Client: Which surface of the target does the binder cover? The target is the coiled coil domain-containing protein from Candidatus Accumulibacter aalborgensis, possibly one domain of it, and the binder is a nanobody.
Target sequence: MSTRRDEYIEKMKLQLDDVNAKMSALEAKAQEAKAGAHEKYQAEMAKLREQSQLAIAKLDELRAAGEDSWETMVAEMEKLRDAFIRSFHYFKSQI
Starting nanobody: DVQLQASGGGSVQAGGSLRLSCVASQNINSFLYMGWYRQVPGSQRERVALIFGRSTLIAGSVEGRFTISRDNAKNSIYLQMNNLKPEDSAVYYCRAQGDDEYWGQGTQVTVSS

Predicted starting complex, target first:
Amino acid sequence: MSTRRDEYIEKMKLQLDDVNAKMSALEAKAQEAKAGAHEKYQAEMAKLREQSQLAIAKLDELRAAGEDSWETMVAEMEKLRDAFIRSFHYFKSQI
Amino acid sequence: DVQLQASGGGSVQAGGSLRLSCVASQNINSFLYMGWYRQVPGSQRERVALIFGRSTLIAGSVEGRFTISRDNAKNSIYLQMNNLKPEDSAVYYCRAQGDDEYWGQGTQVTVSS
């Protein structure tokens, strides 16, 4: 059980790290935006960073989860991961 | 369409407590997360607390003093604010994030020294 949990956590961490790295590249593009769009893109970046923070926090809690809560926390983890990825793709499409 | 109604604000002396309530017009289990933000005139809204699944995230400036909670049967979240300080004075807004973002109208909290 712990080996499967460790594998899940590692795969999830790699996935979040990949999206966060791509998000950093988009942040650089957003900084180059025209002054009129700059505040809008900074607000969208703040929302995306917030969702990243929630996903990372949930992953940290998952590492400490007991057997009773593991399945529920995985479901919550996957909701946060999926929302973060959707928000990333939406933001990318806007810049 | 989602409606969020925040209440429970008021005036209190420093060291006092208040409990804010936010009632949603639909089942709150459908949201990815909900939370509380606050705004002082002339400043940006700042995050105070979020609740997401069984987890919470509390801003460092209020950690140990504020607690966020949820009551699914009442479609509500709450912010328990203890040991209030004058710098906590602000309009407090409830937020819900699902596919779209929703905000309540806000409730004023005023803390006098």

Consultant: It covers a face made by two helical stretches of the target. One runs from Lys47 to Glu61 and offers Glu50, Gln51, Gln53, Leu54, Ala57 and Lys58 between them; the other runs from Met73 to Ala83, with Glu76, Lys79 and Leu80. The face is a greasy strip of leucine and alanine edged with charge. On the binder, Leu32 and Tyr33 in CDR1, Phe52 in CDR2 and Arg95 in CDR3 all reach it. Numbers simply count along each chain, not by an antibody scheme. Structures and outcomes here are all computed, so real experiments could disagree. Each variant is judged against the incumbent, the best design so far.

Client: Take F52W first. Phe52 is in CDR2, against the target's Leu54, Lys58 and Leu80. What does a larger aromatic ring do?

Consultant: It is predicted to be harmful, so the incumbent stays. Trp52 still packs on Leu54 and Leu80, but it trades Lys58 for Ala57. The contacts change little; perhaps the bulkier ring simply fits this spot less well.

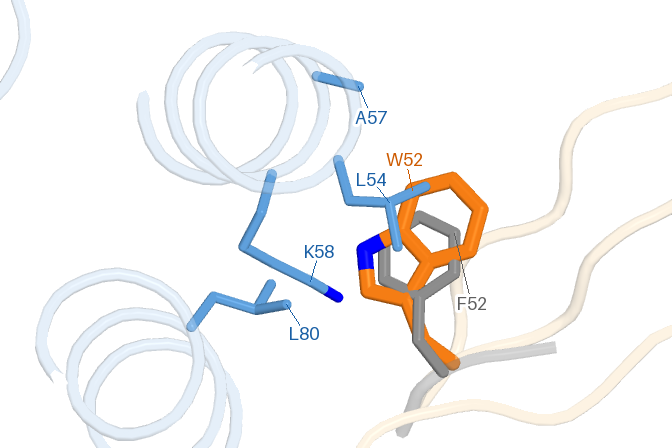
F52W in close-up, with the old side chain gray, the new one orange and the target's Leu54, Ala57, Lys58 and Leu80 blue. These views use one predicted model apiece and draw its polar contacts as dashes; some don't hold up in repeat predictions, and the text doesn't count them.

Client: Next is R95T, in CDR3. Arg95 forms a salt bridge with the target's Glu50.

Consultant: This substitution is predicted to be strongly harmful, and it is not kept. The model cannot place Thr95 with confidence, so its new contacts are unknown. The likely reason is charge: threonine is neutral and cannot form a salt bridge with Glu50.

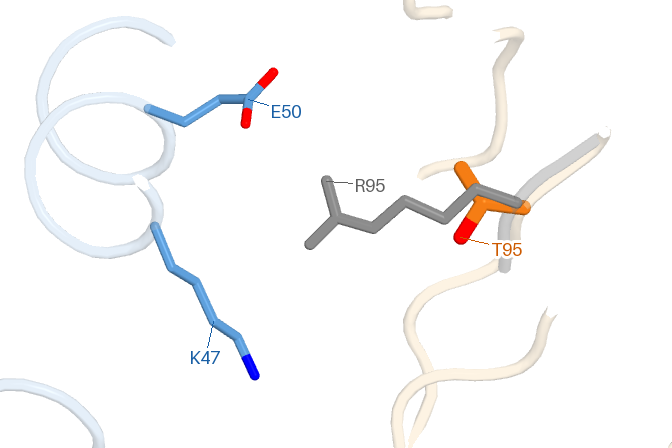
R95T in close-up, beside the target's Lys47 and Glu50.

Client: And R95H, which puts a ring at the same position?

Consultant: Harmful again, according to the prediction, though less severely than threonine. The incumbent is unchanged. His95 makes no lasting contact with the target, and the binder's Tyr33 stops packing on Glu50. Histidine is often uncharged near neutral pH, so it is probably a weaker partner for Glu50 than arginine.

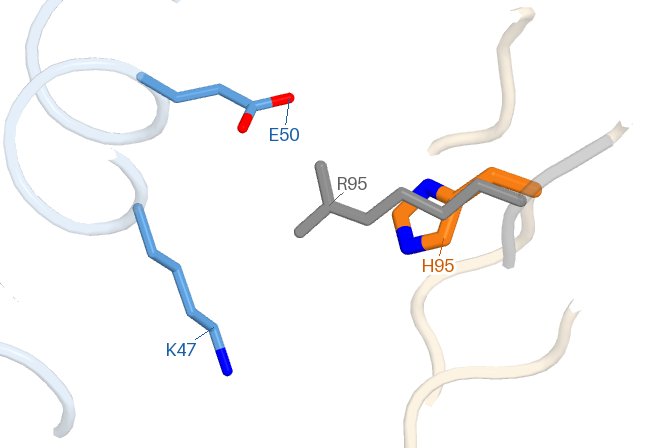
R95H in close-up, beside the target's Lys47 and Glu50.

Client: What about L32R? Leu32 is in CDR1 and packs on the target's Lys79, Leu80 and Ala83.

Consultant: The variant is predicted to be strongly harmful and is dropped. Arg32 has no reliable modelled position. A plausible reading is that a charged side chain suits the greasy surface of Leu80 and Ala83 poorly, with Lys79 adding like charge nearby.

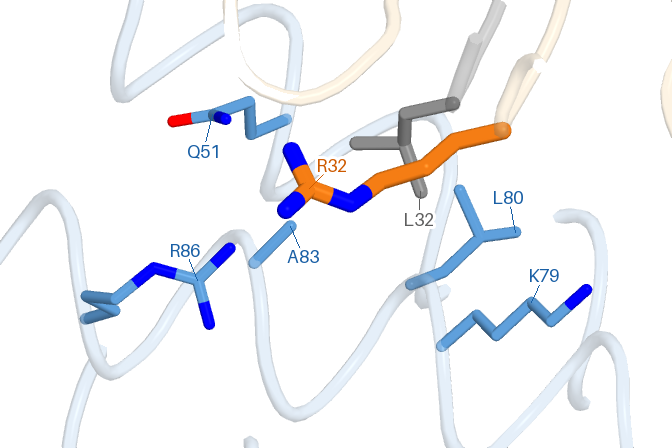
L32R in close-up, with the target's Gln51, Lys79, Leu80, Ala83 and Arg86.

Client: Now a pair: L32W with S55R. Ser55, in CDR2, hydrogen-bonds to the target's Lys58 and Glu61.

Consultant: Together they are predicted to be strongly harmful, and the incumbent holds. Neither new side chain is placed confidently. Tryptophan may be too large for leucine's site, and Arg55 would bring positive charge towards Lys58, but the pair cannot show which substitution does the damage.

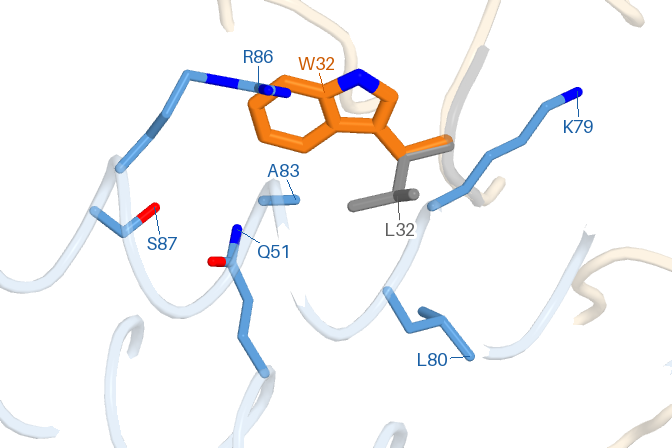
L32W laid onto the earlier design's pose, with the target's Gln51, Lys79, Leu80, Ala83, Arg86 and Ser87.

Client: Back to CDR2 with F52I, which swaps the ring for a smaller, branched side chain.

Consultant: That is predicted to be harmful, and Phe52 remains. Ile52 keeps Leu80 but loses Leu54 and Lys58. Elsewhere, the binder's Tyr33 gains packing on Gln51, while Arg47 loses its salt bridge with Glu50. Isoleucine is probably too small to span the surface that phenylalanine covers.

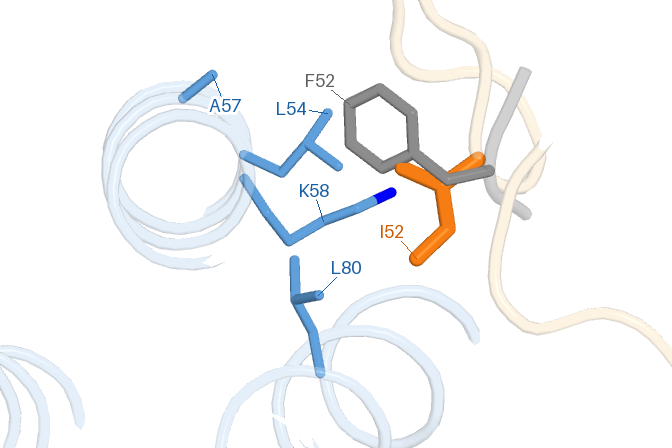
F52I in close-up, with the target's Leu54, Ala57, Lys58 and Leu80.

Client: The next variant joins Y33G and R54H. Tyr33, in CDR1, hydrogen-bonds to the target's Glu50 and packs on Glu50 and Leu54. Arg54, in CDR2, reaches Glu76 through a backbone hydrogen bond.

Consultant: Strongly harmful is the prediction, so neither substitution is carried forward. Both new residues lack a dependable pose. Glycine has no side chain to replace the tyrosine's contacts, which may matter, but this variant alone cannot separate that loss from the effect of His54.

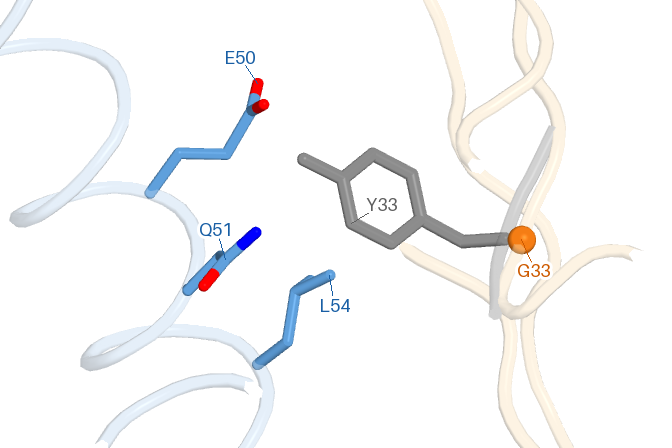
Y33G laid onto the earlier design's pose, with the target's Glu50, Gln51 and Leu54.

Client: Then Y33Q alone. Glutamine is polar and can still hydrogen-bond.

Consultant: Even so, it is predicted to be strongly harmful, and Tyr33 stays. Gln33 is not confidently placed. Glutamine lacks the aromatic ring that packs on Glu50 and Leu54, which is the probable weakness.

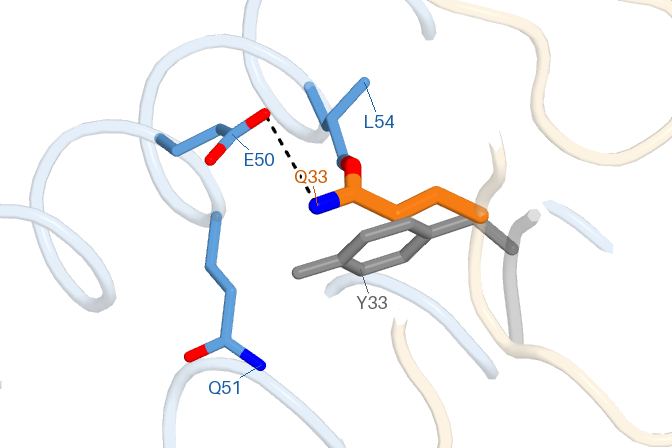
Y33Q in close-up, with the target's Glu50, Gln51 and Leu54.

Client: Y33E places an acid there instead.

Consultant: The model expects this to be strongly harmful too, and the incumbent does not move. Glu33 has no trustworthy position. Besides losing the ring, it would bring negative charge towards the target's Glu50, a likely source of repulsion.

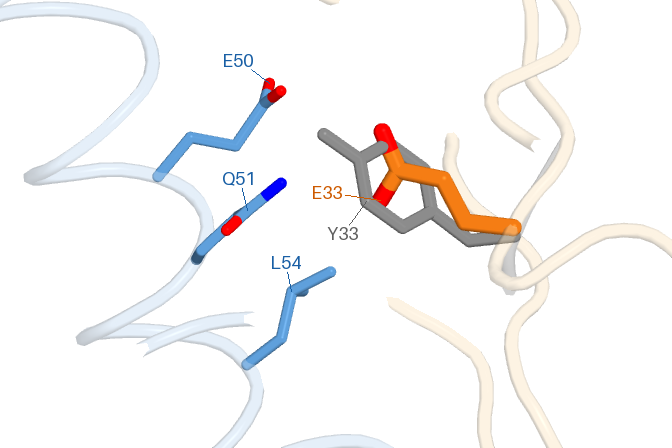
Y33E laid onto the earlier design's pose, with the target's Glu50, Gln51 and Leu54.

Client: What does Y33G do without a second substitution?

Consultant: On its own it is still predicted to be strongly harmful, and it is rejected. Gly33 has no confident pose. This shows that losing the tyrosine side chain is enough for a large predicted penalty, while leaving the effect of R54H unknown.

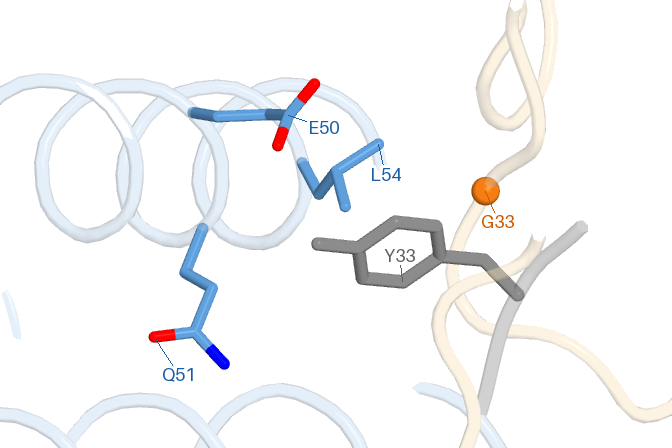
Y33G in close-up, with the target's Glu50, Gln51 and Leu54.

Client: L32M is a gentler change in CDR1, from one greasy side chain to another.

Consultant: Yet it is predicted to be strongly harmful, and Leu32 is retained. Met32 keeps Ala83 and picks up Gln51, but loses Lys79 and Leu80. Methionine is longer and more flexible, so it may settle less well here, though the size of the penalty is more than these contacts explain.

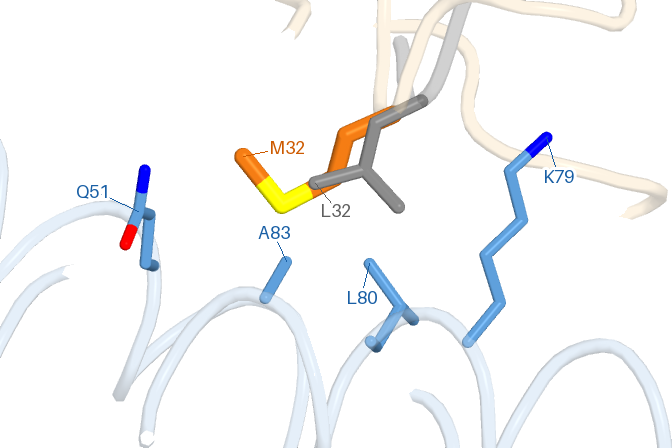
L32M in close-up, with the target's Gln51, Lys79, Leu80 and Ala83.

Client: S55T, in CDR2, adds a methyl group beside the hydroxyl.

Consultant: This one is predicted to be helpful, and it becomes the new incumbent. Thr55 keeps the hydrogen bonds to Lys58 and Glu61 and adds packing on Ala57, Lys58 and Glu61. The extra methyl probably supplies that packing. Around it, Tyr33 gains a hydrogen bond to Gln51 and packing on it, while Phe52 gains Glu76 but gives up Leu54.

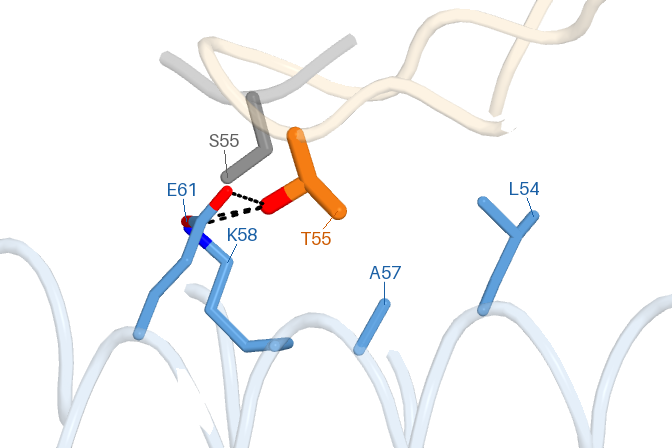
S55T in close-up, with the target's Leu54, Ala57, Lys58 and Glu61.

Client: With Thr55 in place, consider G53Y. Gly53 is also in CDR2 and has no steady contact with the target.

Consultant: It is predicted to be helpful, and the incumbent now carries both Tyr53 and Thr55. Tyr53 packs on Glu76 and hydrogen-bonds to Lys79. A large side chain with a hydroxyl likely uses surface that glycine leaves empty. Phe52 regains Leu54, although Tyr33 loses its hydrogen bond to Gln51.

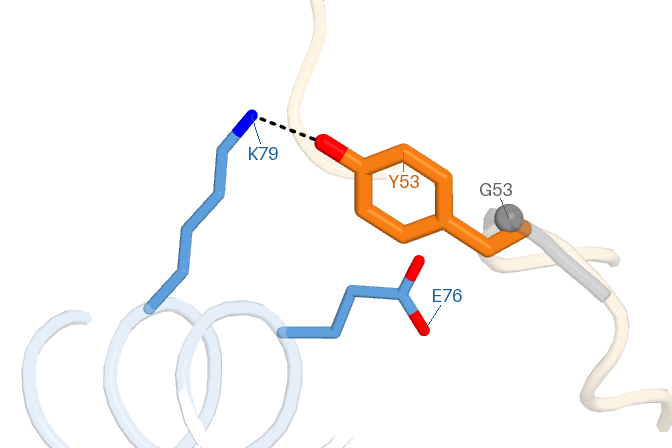
G53Y in close-up, with the target's Glu76 and Lys79.

Client: Does Y33Q fare differently in this new setting? Tyr33 now packs on the target's Gln51 as well as Glu50 and Leu54, and still hydrogen-bonds to Glu50.

Consultant: No: it is predicted to be strongly harmful here as well, and the incumbent is kept. Gln33 again cannot be placed reliably. The same inference holds, that a polar chain without a ring is a poor stand-in for tyrosine.

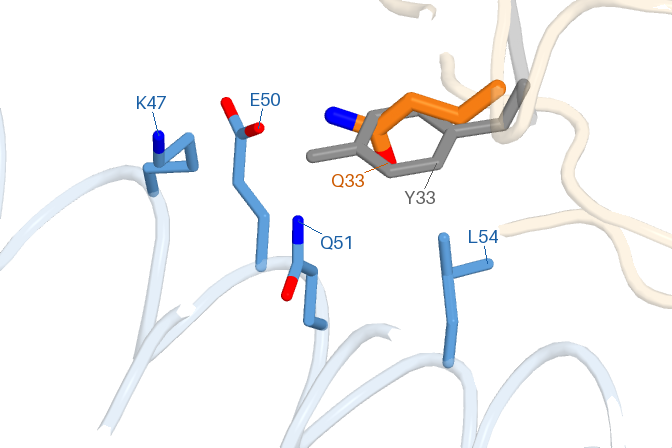
Y33Q laid onto the earlier design's pose, with the target's Lys47, Glu50, Gln51 and Leu54.

Client: Another pair: L32D with R54Y. Leu32 still packs on Lys79, Leu80 and Ala83, while Arg54 now only grazes the target's Glu61, Ser69 and Met73.

Consultant: The pair is predicted to be strongly harmful and goes no further. Neither Asp32 nor Tyr54 has a confident pose. A charged aspartate is probably unwelcome against Leu80 and Ala83, but the share owed to Tyr54 stays unresolved.

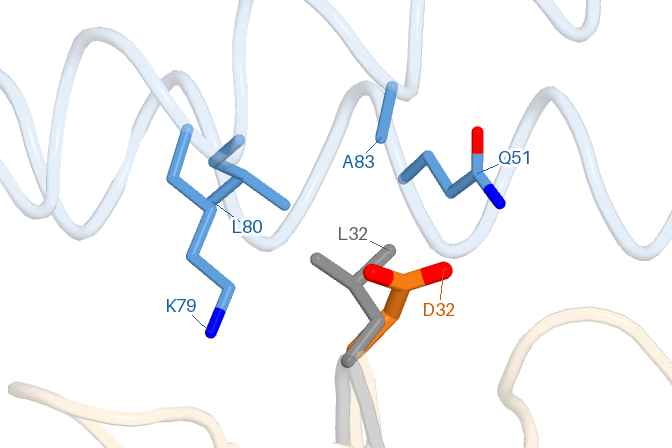
L32D laid onto the earlier design's pose, with the target's Gln51, Lys79, Leu80 and Ala83.

Client: R54S comes with E101D. Glu101, in CDR3, pairs with the target's Lys47 in the starting design but has no steady contact in the incumbent.

Consultant: Together they are predicted to be helpful, so both join the incumbent. Ser54 hydrogen-bonds to Glu61, where Arg54 has only a glancing touch; Asp101 still finds no steady partner. Leu32 also gains packing on Gln51. The small polar serine may suit Glu61, but the variant does not isolate either substitution.

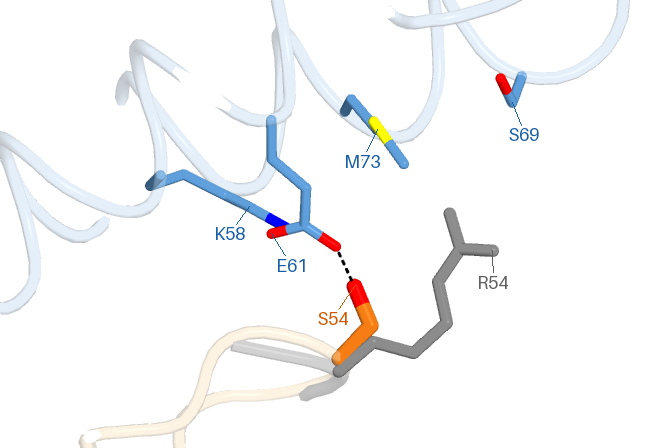
R54S in close-up, with the target's Lys58, Glu61, Ser69 and Met73.

Client: And Y33N with Y53R, which changes both tyrosines?

Consultant: That variant is predicted to be strongly harmful, and the incumbent stands. Asn33 keeps only Leu54, losing Glu50 and Gln51. Arg53 still packs on Glu76 but sits near Lys79, where like charges probably repel. Asp101 gains a salt bridge with Lys47 and Phe52 gains Lys79, but Phe52 loses Leu54, Leu32 loses Lys79, and Asn29 loses its backbone hydrogen bond to Lys79. The two substitutions cannot be judged separately.

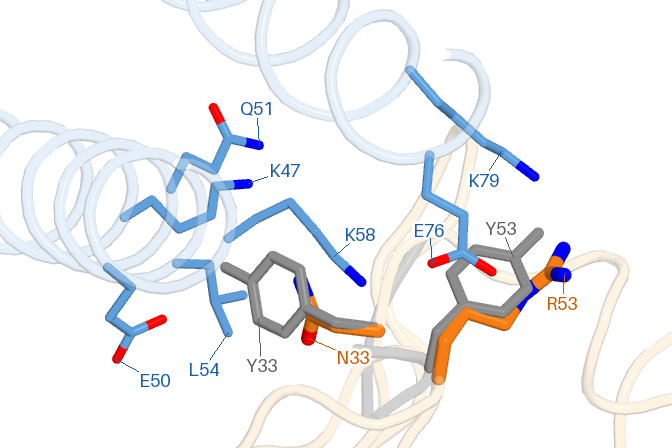
Y33N and Y53R in close-up, with the target's Lys47, Glu50, Gln51, Leu54, Lys58, Glu76 and Lys79.

Client: Which design is best overall, and how does it compare with the start?

Consultant: The best is the variant carrying G53Y, R54S, S55T and E101D, predicted to be far better than the starting design, with a confidently modelled interface.
Final nanobody: DVQLQASGGGSVQAGGSLRLSCVASQNINSFLYMGWYRQVPGSQRERVALIFYSTTLIAGSVEGRFTISRDNAKNSIYLQMNNLKPEDSAVYYCRAQGDDDYWGQGTQVTVSS

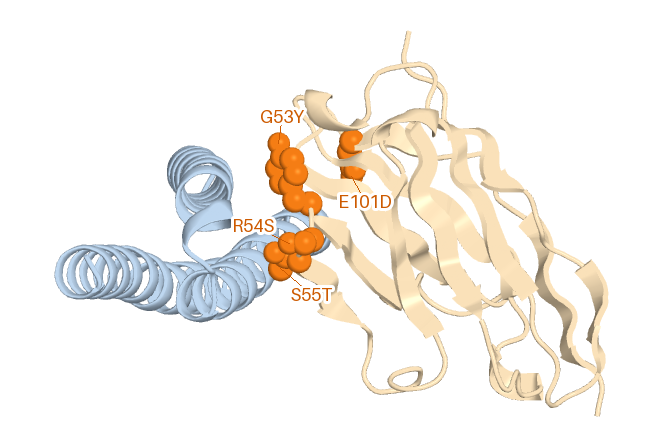
The whole final complex, with the target pale blue, the binder pale orange and the side chains that differ from the start as orange spheres.

Client: So what does this target want from a binder?

Consultant: The predictions favor an aromatic, hydrogen-bonding residue at binder position 33: tyrosine serves Glu50, Gln51 and Leu54, and glycine, glutamine and glutamate each fail badly in its place. Position 32 favors leucine against Lys79, Leu80 and Ala83. Arginine and even methionine are strongly disfavored alone; tryptophan and aspartate appear only in poor pairs.

Position 52 favors phenylalanine, with both tryptophan and isoleucine predicted to be worse. Position 95 favors arginine, whose positive charge answers Glu50; threonine and histidine do not replace it.

Along the rest of CDR2, tyrosine at 53 meets Glu76 and Lys79, and threonine at 55 combines packing with hydrogen bonding near Ala57, Lys58 and Glu61. Serine at 54 looks suitable beside Glu61, but its benefit is tied to E101D, whose own value is unclear.

What to avoid, on these predictions, is losing the ring at 33, disturbing leucine at 32, or giving up the positive charge opposite Glu50. Placing positive charge near Lys79 or Lys58 also looks unwise, though arginine at 53 and 55 is seen only alongside other substitutions.